The target is Immunity protein 7.

Target sequence: MLAELLTEIERQDEGDGREPLVSLELFFEDNDDHGSIGGNLSEHPGVPAFYATLRRVRDRADVTDVLVGISVVPGGGEWPFSDRVQVVTSAPAGDVHAWVAELVPDSVAQKARAVTVWWG

Starting minibinder sequence: MTDPEAKATKSILFELMKYLTRELFKKERAGLGSAKYPETRMLKEMFAAATAGYKFLFDFRKRNA

Here is the predicted structure of the unmutated complex.
Amino acid sequence: MLAELLTEIERQDEGDGREPLVSLELFFEDNDDHGSIGGNLSEHPGVPAFYATLRRVRDRADVTDVLVGISVVPGGGEWPFSDRVQVVTSAPAGDVHAWVAELVPDSVAQKARAVTVWWG
Amino acid sequence: MTDPEAKATKSILFELMKYLTRELFKKERAGLGSAKYPETRMLKEMFAAATAGYKFLFDFRKRNA
Repeated sequence: MLAELLTEIERQDEGDGREPLVSLELFFEDNDDHGSIGGNLSEHPGVPAFYATLRRVRDRADVTDVLVGISVVPGGGEWPFSDRVQVVTSAPAGDVHAWVAELVPDSVAQKARAVTVWWG
Repeated sequence: MTDPEAKATKSILFELMKYLTRELFKKERAGLGSAKYPETRMLKEMFAAATAGYKFLFDFRKRNA
């Protein structure tokens, strides 16, 4: 639900410049805006494909969570935009890349305790 | 417009949208978030235009893919 997503984004805004990180459910439930994630892709697999693939990744025993980074908040009833997800895992970036390959990310890199999947 | 030009334009628009998100958050925290303030109104208008352009280019590329 958009209202719940916007409330969580506002809660996370501490003025410290960190991008909000939200659950898959908050970002994807009721989201029919195909440009809200992976908007740079020539062959966009669809928001349902992003949701399904990222849920499968989160279901893995070696994955603690998958979180969506929020980079754009247009307001005015528009869905927020994301250019990245964080996969909280001990698995190496190469394994994560294989798990999300069908979403055609531009970068998959380990950063601290998570692997960041980036489109852009 | 070609696919490479559309991709480059979308990237520029997305970076502008990210910048405008941060600037409008700053206005909100300062109590200046209302469109009655001219600078805030201008930022909101720029944001709406950038977002519309971004979505147009997404639909264009999907239709031509």

All structures and binding effects described here are computed, and none is measured.

Round 1 makes the swap F14Y in helix 1 of the binder, and predicted affinity rises over that of the starting design. F14 lies against target S71, V72, F81 and D83. Tyrosine keeps the ring against V72, F81 and D83 and adds a hydrogen bond to S71, which probably explains the gain. Elsewhere, binder T51 comes to rest on target P74, while binder K55 leaves target F81. The variant with Y14 becomes the running best.

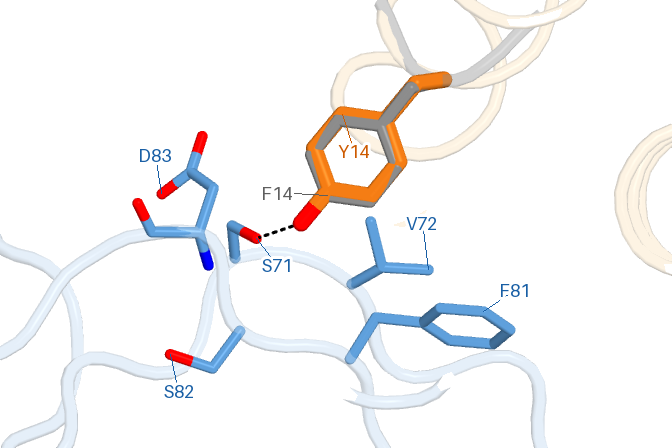
F14Y beside target S71, V72, F81 and D83, with the old side chain in gray, the new one in orange and target residues in blue. The close-ups each come from a single predicted structure, whose polar contacts are dashed; a bond that most other predictions lack is treated as absent in the text.

Round 2 combines M17L and T21F in helix 1 with A65H at the binder's C-terminus, and the variant scores far below the running best. M17 touches target V72 and F81, whereas leucine reaches only F81. T21 sits against target V72 and V73 and hydrogen-bonds to the V73 backbone; phenylalanine spreads onto S71 but cannot make that bond. H65 gains a hydrogen bond to target E43. Binder Y14, F25 and R29 lose contact with target V72, V73 and G15, respectively, suggesting that helix 1 sits differently, though no single swap can be blamed. All are dropped.

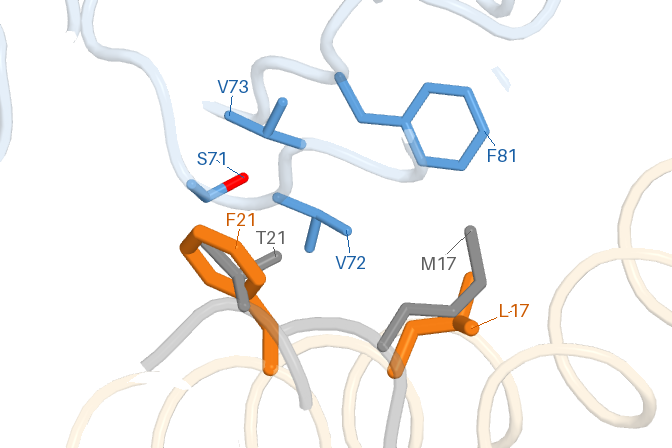
T21F and M17L with target S71, V72, V73 and F81.

In round 3, K62Q in helix 2 gives a far better predicted binder. The lysine has no stable partner on the target, while glutamine hydrogen-bonds to the backbone of target L41, S42 and H44. Its neutral amide can both donate and accept hydrogen bonds, which appears to suit the exposed main chain of this loop. Binder A65 also settles against target S42. Q62 joins Y14 in the running best.

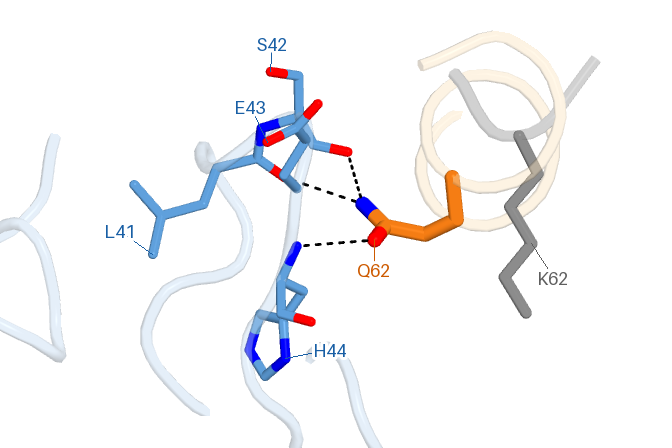
K62Q next to target L41, S42, E43 and H44.

Round 4 introduces T51Y in helix 2, and predicted affinity falls steeply. The compact threonine fits against target P74, E78 and F81. With tyrosine, the binder cannot be placed reliably on the target, so its new contacts are unknown. A plausible reading is that this spot has too little room for an aromatic ring. T51 stays.

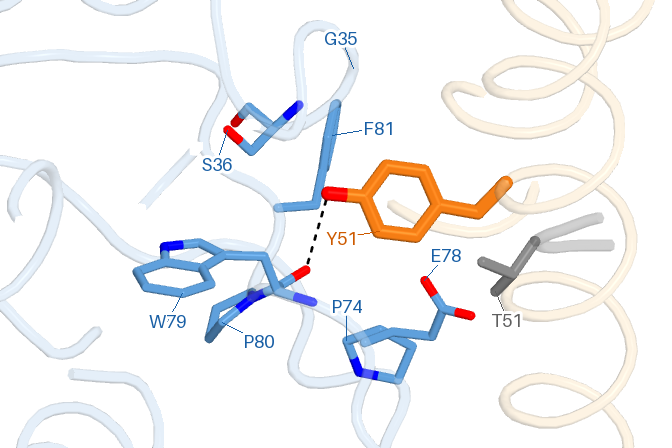
T51Y among target residues including G35, P74, E78 and F81.

Round 5 brings together M17V in helix 1 and F58Y and R61Y in helix 2, a combination far inferior by the score. In the running best, M17 rests on target V72 and F81, and F58 covers target H34, G35, G39 and H44. Binder R61 touches target S42 and hydrogen-bonds to the N40 backbone. The variant yields no dependable model of the complex. Shorter reach at 17, an added hydroxyl at 58 or the loss of arginine at 61 could each contribute, and none of the swaps is kept.

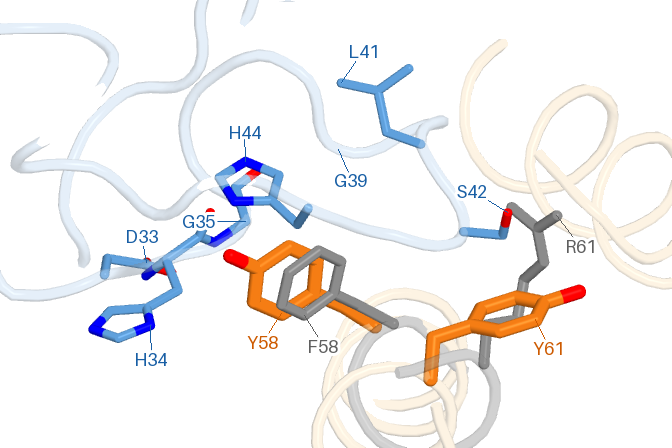
F58Y and R61Y, superimposed on the earlier design's pose, with target H34, G35, G39, S42 and H44.

With F47L in helix 2, round 6 leaves predicted affinity about unchanged. Phenylalanine spans target V72, V73 and P74, while the smaller leucine touches only P74. The hydrogen bond from binder Y14 to target S71 also disappears, as does the contact of binder T51 with target E78. The contacts do not explain why these losses cost so little, and the result is a caution against attributing the Y14 gain wholly to that bond. The running best retains F47.

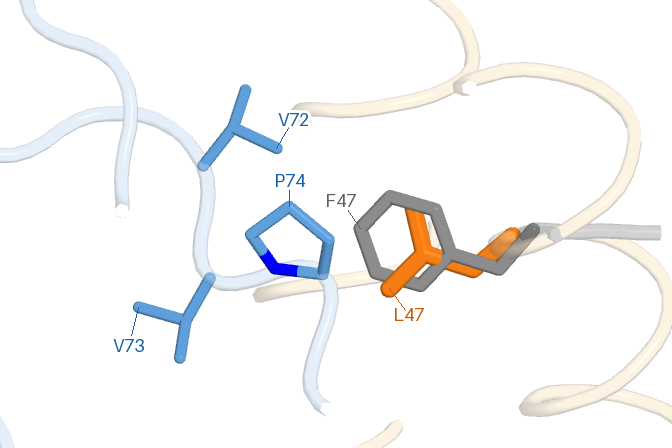
F47L facing target V72, V73 and P74.

Round 7 tests Q62Y, which scores far below the running best. Tyrosine leans on target H44 but makes none of the glutamine's hydrogen bonds to the backbone of L41, S42 and H44. Binder F25 gains contact with target I9, while binder T51 and A65 part from target E78 and S42, respectively. Ring packing seems a poor substitute for a well-placed amide here, and Q62 is retained.

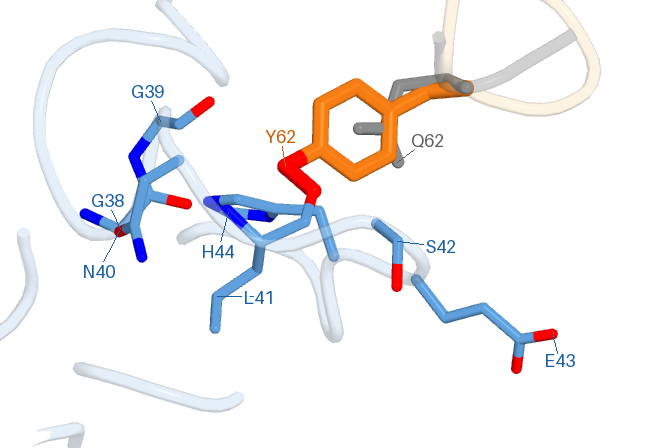
Q62Y alongside the target loop from G38 to H44.

Round 8 makes the swap Q62S and produces a much poorer predicted binder. Serine holds no lasting contact with the target, and binder R61 and A65 both come away from target S42. Although serine can form hydrogen bonds, it is probably too short to reach the backbone that glutamine engages. Polarity alone does not appear to suffice, and the swap is discarded.

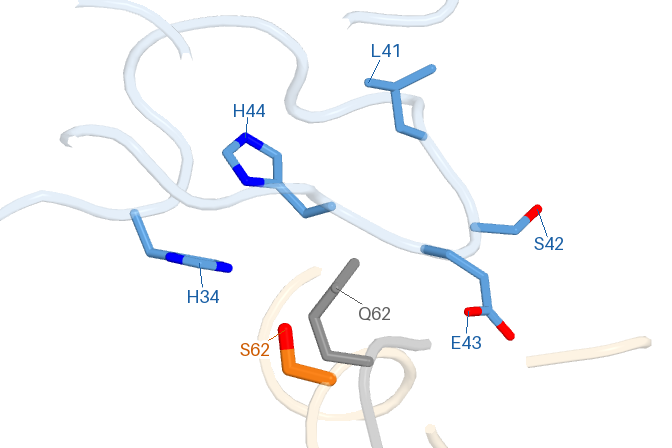
Q62S with target H34, L41, S42, E43 and H44.

In round 9, A65N at the C-terminus scores about level with the running best. Alanine simply touches target S42. Asparagine lies against S42 and E43 and hydrogen-bonds to E43 and the S42 backbone. These additions bring no evident benefit, perhaps because bonds at an exposed, mobile chain end merely replace bonds to water. A65 remains.

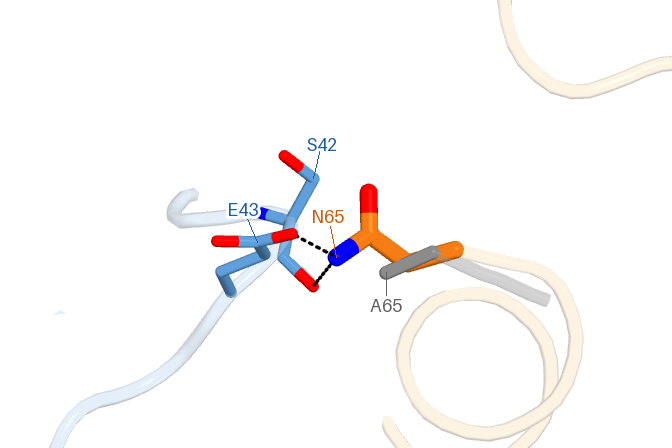
A65N near target S42 and E43.

Round 10 places K18Y in helix 1, and predicted affinity falls sharply. K18 lies along target S71 and forms a salt bridge with target D83. The variant's position on the target is too uncertain for contacts to be read. Tyrosine removes the positive charge facing D83 and puts a rigid ring in place of a flexible chain, and either change might account for the loss. K18 is kept.

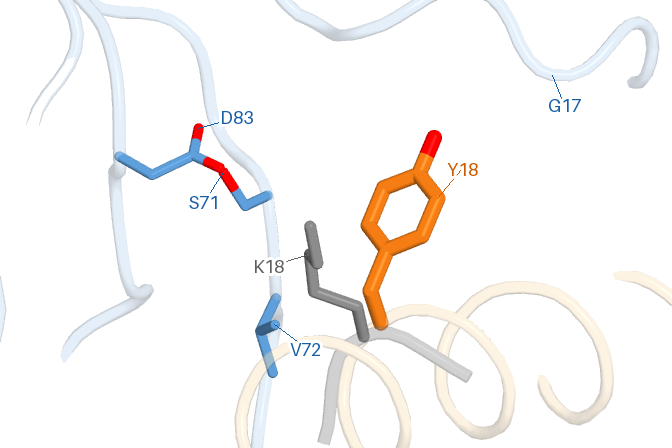
K18Y with target G17, S71, V72 and D83.

Round 11 applies F47I, K55M and Q62N, all in helix 2, and the result is far inferior by the score. Of the target residues under F47, isoleucine keeps only P74. M55 trades the lysine's salt bridges with target D33 and E78 for packing against G35 and F81. N62, a methylene shorter than glutamine, only grazes target G39, L41, S42 and H44. Binder E28 also ends up near the like charge of target D13. Since leucine at 47 is tolerated, the lost polar bonds at 55 and 62 are the likelier causes, but their effects cannot be separated. The running best is unchanged.

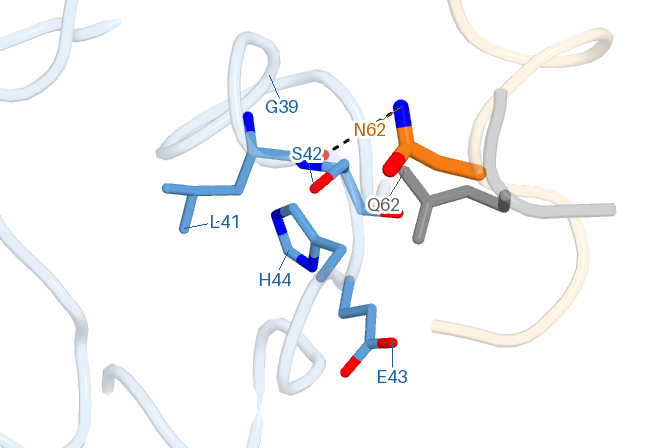
Q62N beside target G39, L41, S42, E43 and H44.

Round 12 tries Y14A, and the variant scores far below the running best. Y14 hydrogen-bonds to target S71 and sets its ring against V72, F81 and D83. No trustworthy arrangement of the complex emerges with alanine. A methyl group presumably leaves most of that surface uncovered, which suggests that the ring is an anchor for helix 1. Y14 stays.

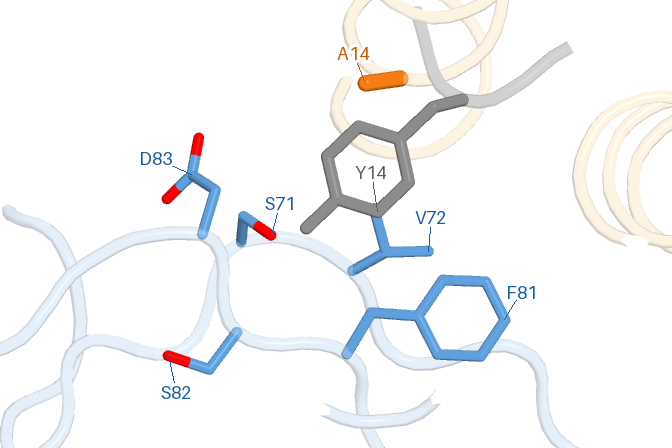
Y14A with target S71, V72, F81, S82 and D83.

Round 13 joins Y14R and F25L in helix 1 to Q62Y in helix 2, giving a far poorer predicted binder. The swaps remove the ring that sits on target V72 and F81, shrink a side chain that touches target V73, and replace the amide bonded to the target loop at L41, S42 and H44. The modelled complex is too uncertain to show new contacts. Q62Y is very costly alone, so little can be concluded about R14 or L25. None is carried forward.

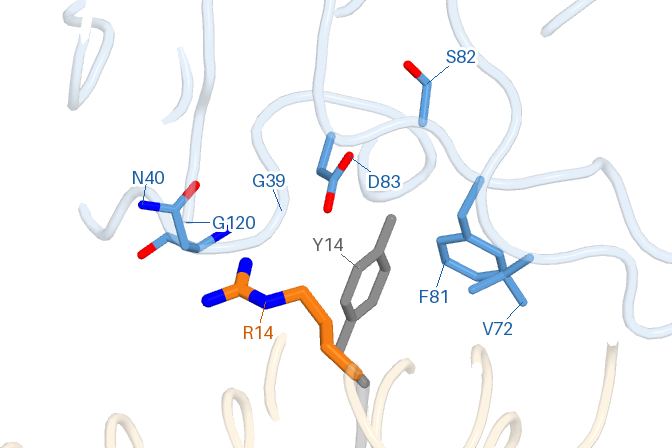
Y14R, overlaid on the earlier design's pose, with target residues including N40, V72, F81 and D83.

In round 14, the swap is F58H, and predicted affinity falls by a wide margin. F58 lies across target H34, G35, G39 and H44, where the glycines let a flat ring approach the backbone closely. The histidine variant has no reliable placement on the target. Its smaller, more polar ring probably covers this patch less well and is harder to strip of water. F58 is retained.

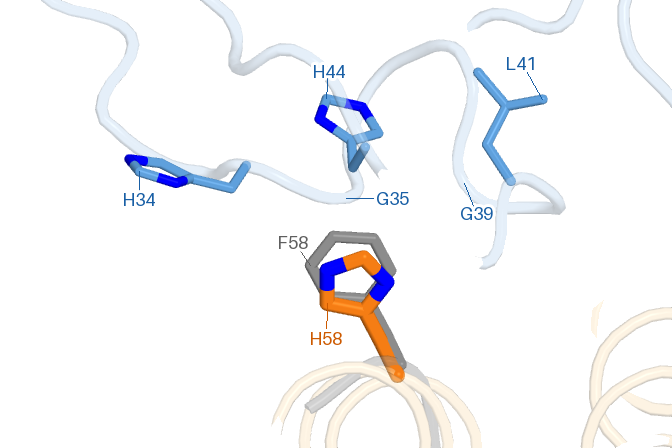
F58H, laid onto the earlier design's pose, with target H34, G35, G39, L41 and H44.

Round 15 examines Q62R, which is far inferior by the score. Arginine finds no persistent target contact to replace the glutamine's backbone hydrogen bonds. Binder R61 also loses its bond to the backbone of target N40, and binder A65 leaves target S42. Like the original lysine, arginine is long and charged and can only donate hydrogen bonds, so it seems poorly matched to this loop. Q62 stays.

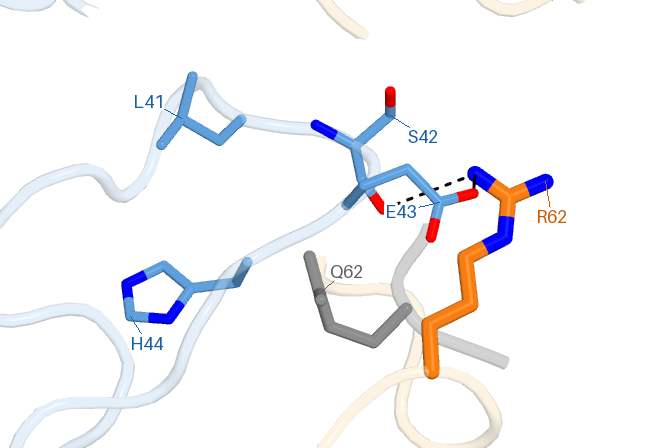
Q62R next to target L41, S42, E43 and H44.

Round 16 combines K10M and E28R in helix 1 with F47L in helix 2, and the variant scores above the running best. M10 gives up the lysine's hydrogen bond to the backbone of target G39 and only brushes that residue. E28 has no regular partner, whereas R28 lies against target E10 and D13 and forms a salt bridge with D13. L47 again touches only target P74. Binder F25, R29 and K55 gain packing against target I9, D13 and F81, respectively, while binder T51 and A65 lose target E78 and S42. Charge reversal beside an acidic patch is a plausible source of the gain, but neither E28R nor K10M is tested alone. The swaps are kept together.

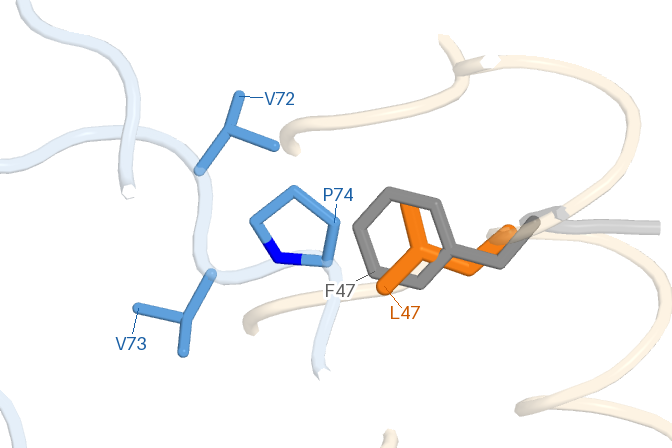
F47L with target V72, V73 and P74.

The round 16 variant is the best overall. It carries K10M, F14Y, E28R, F47L and K62Q, scores far above the starting design and has a confidently predicted interface.

Final sequence: MTDPEAKATMSILYELMKYLTRELFKKRRAGLGSAKYPETRMLKEMLAAATAGYKFLFDFRQRNA

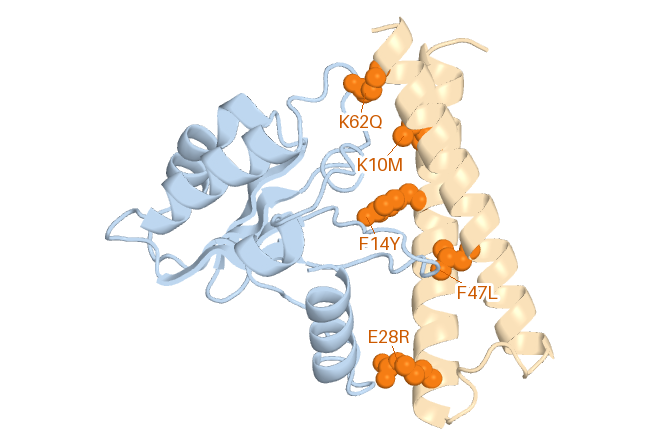
The whole final complex, with the target in pale blue, the binder in pale orange and side chains that differ from the start as orange spheres.

The predictions favor a binder that covers the nonpolar patch at target V72, V73, P74 and F81 and makes well-fitted polar contacts around it. Binder position 14 does best with an aromatic ring, tyrosine ahead of phenylalanine. Binder M17, T21, F25, T51 and Y54 add to that cover, with T21 also bonding to the target backbone, and position 47 accepts leucine or phenylalanine. Along the target stretch from H34 to H44, the favored binder residues are phenylalanine at 58 and glutamine at 62, whose length and amide both appear to matter. The best design also sets positive side chains against the target's acids: K18 at D83, R28 and R29 at D13, and K55 at D33 and E78.

The predictions disfavor stripping the ring from binder position 14, putting tyrosine at 18 or 51, using histidine at 58, or replacing Q62 with a shorter, aromatic or positively charged side chain. Extra hydrogen bonds at the binder's C-terminus offer no clear predicted advantage.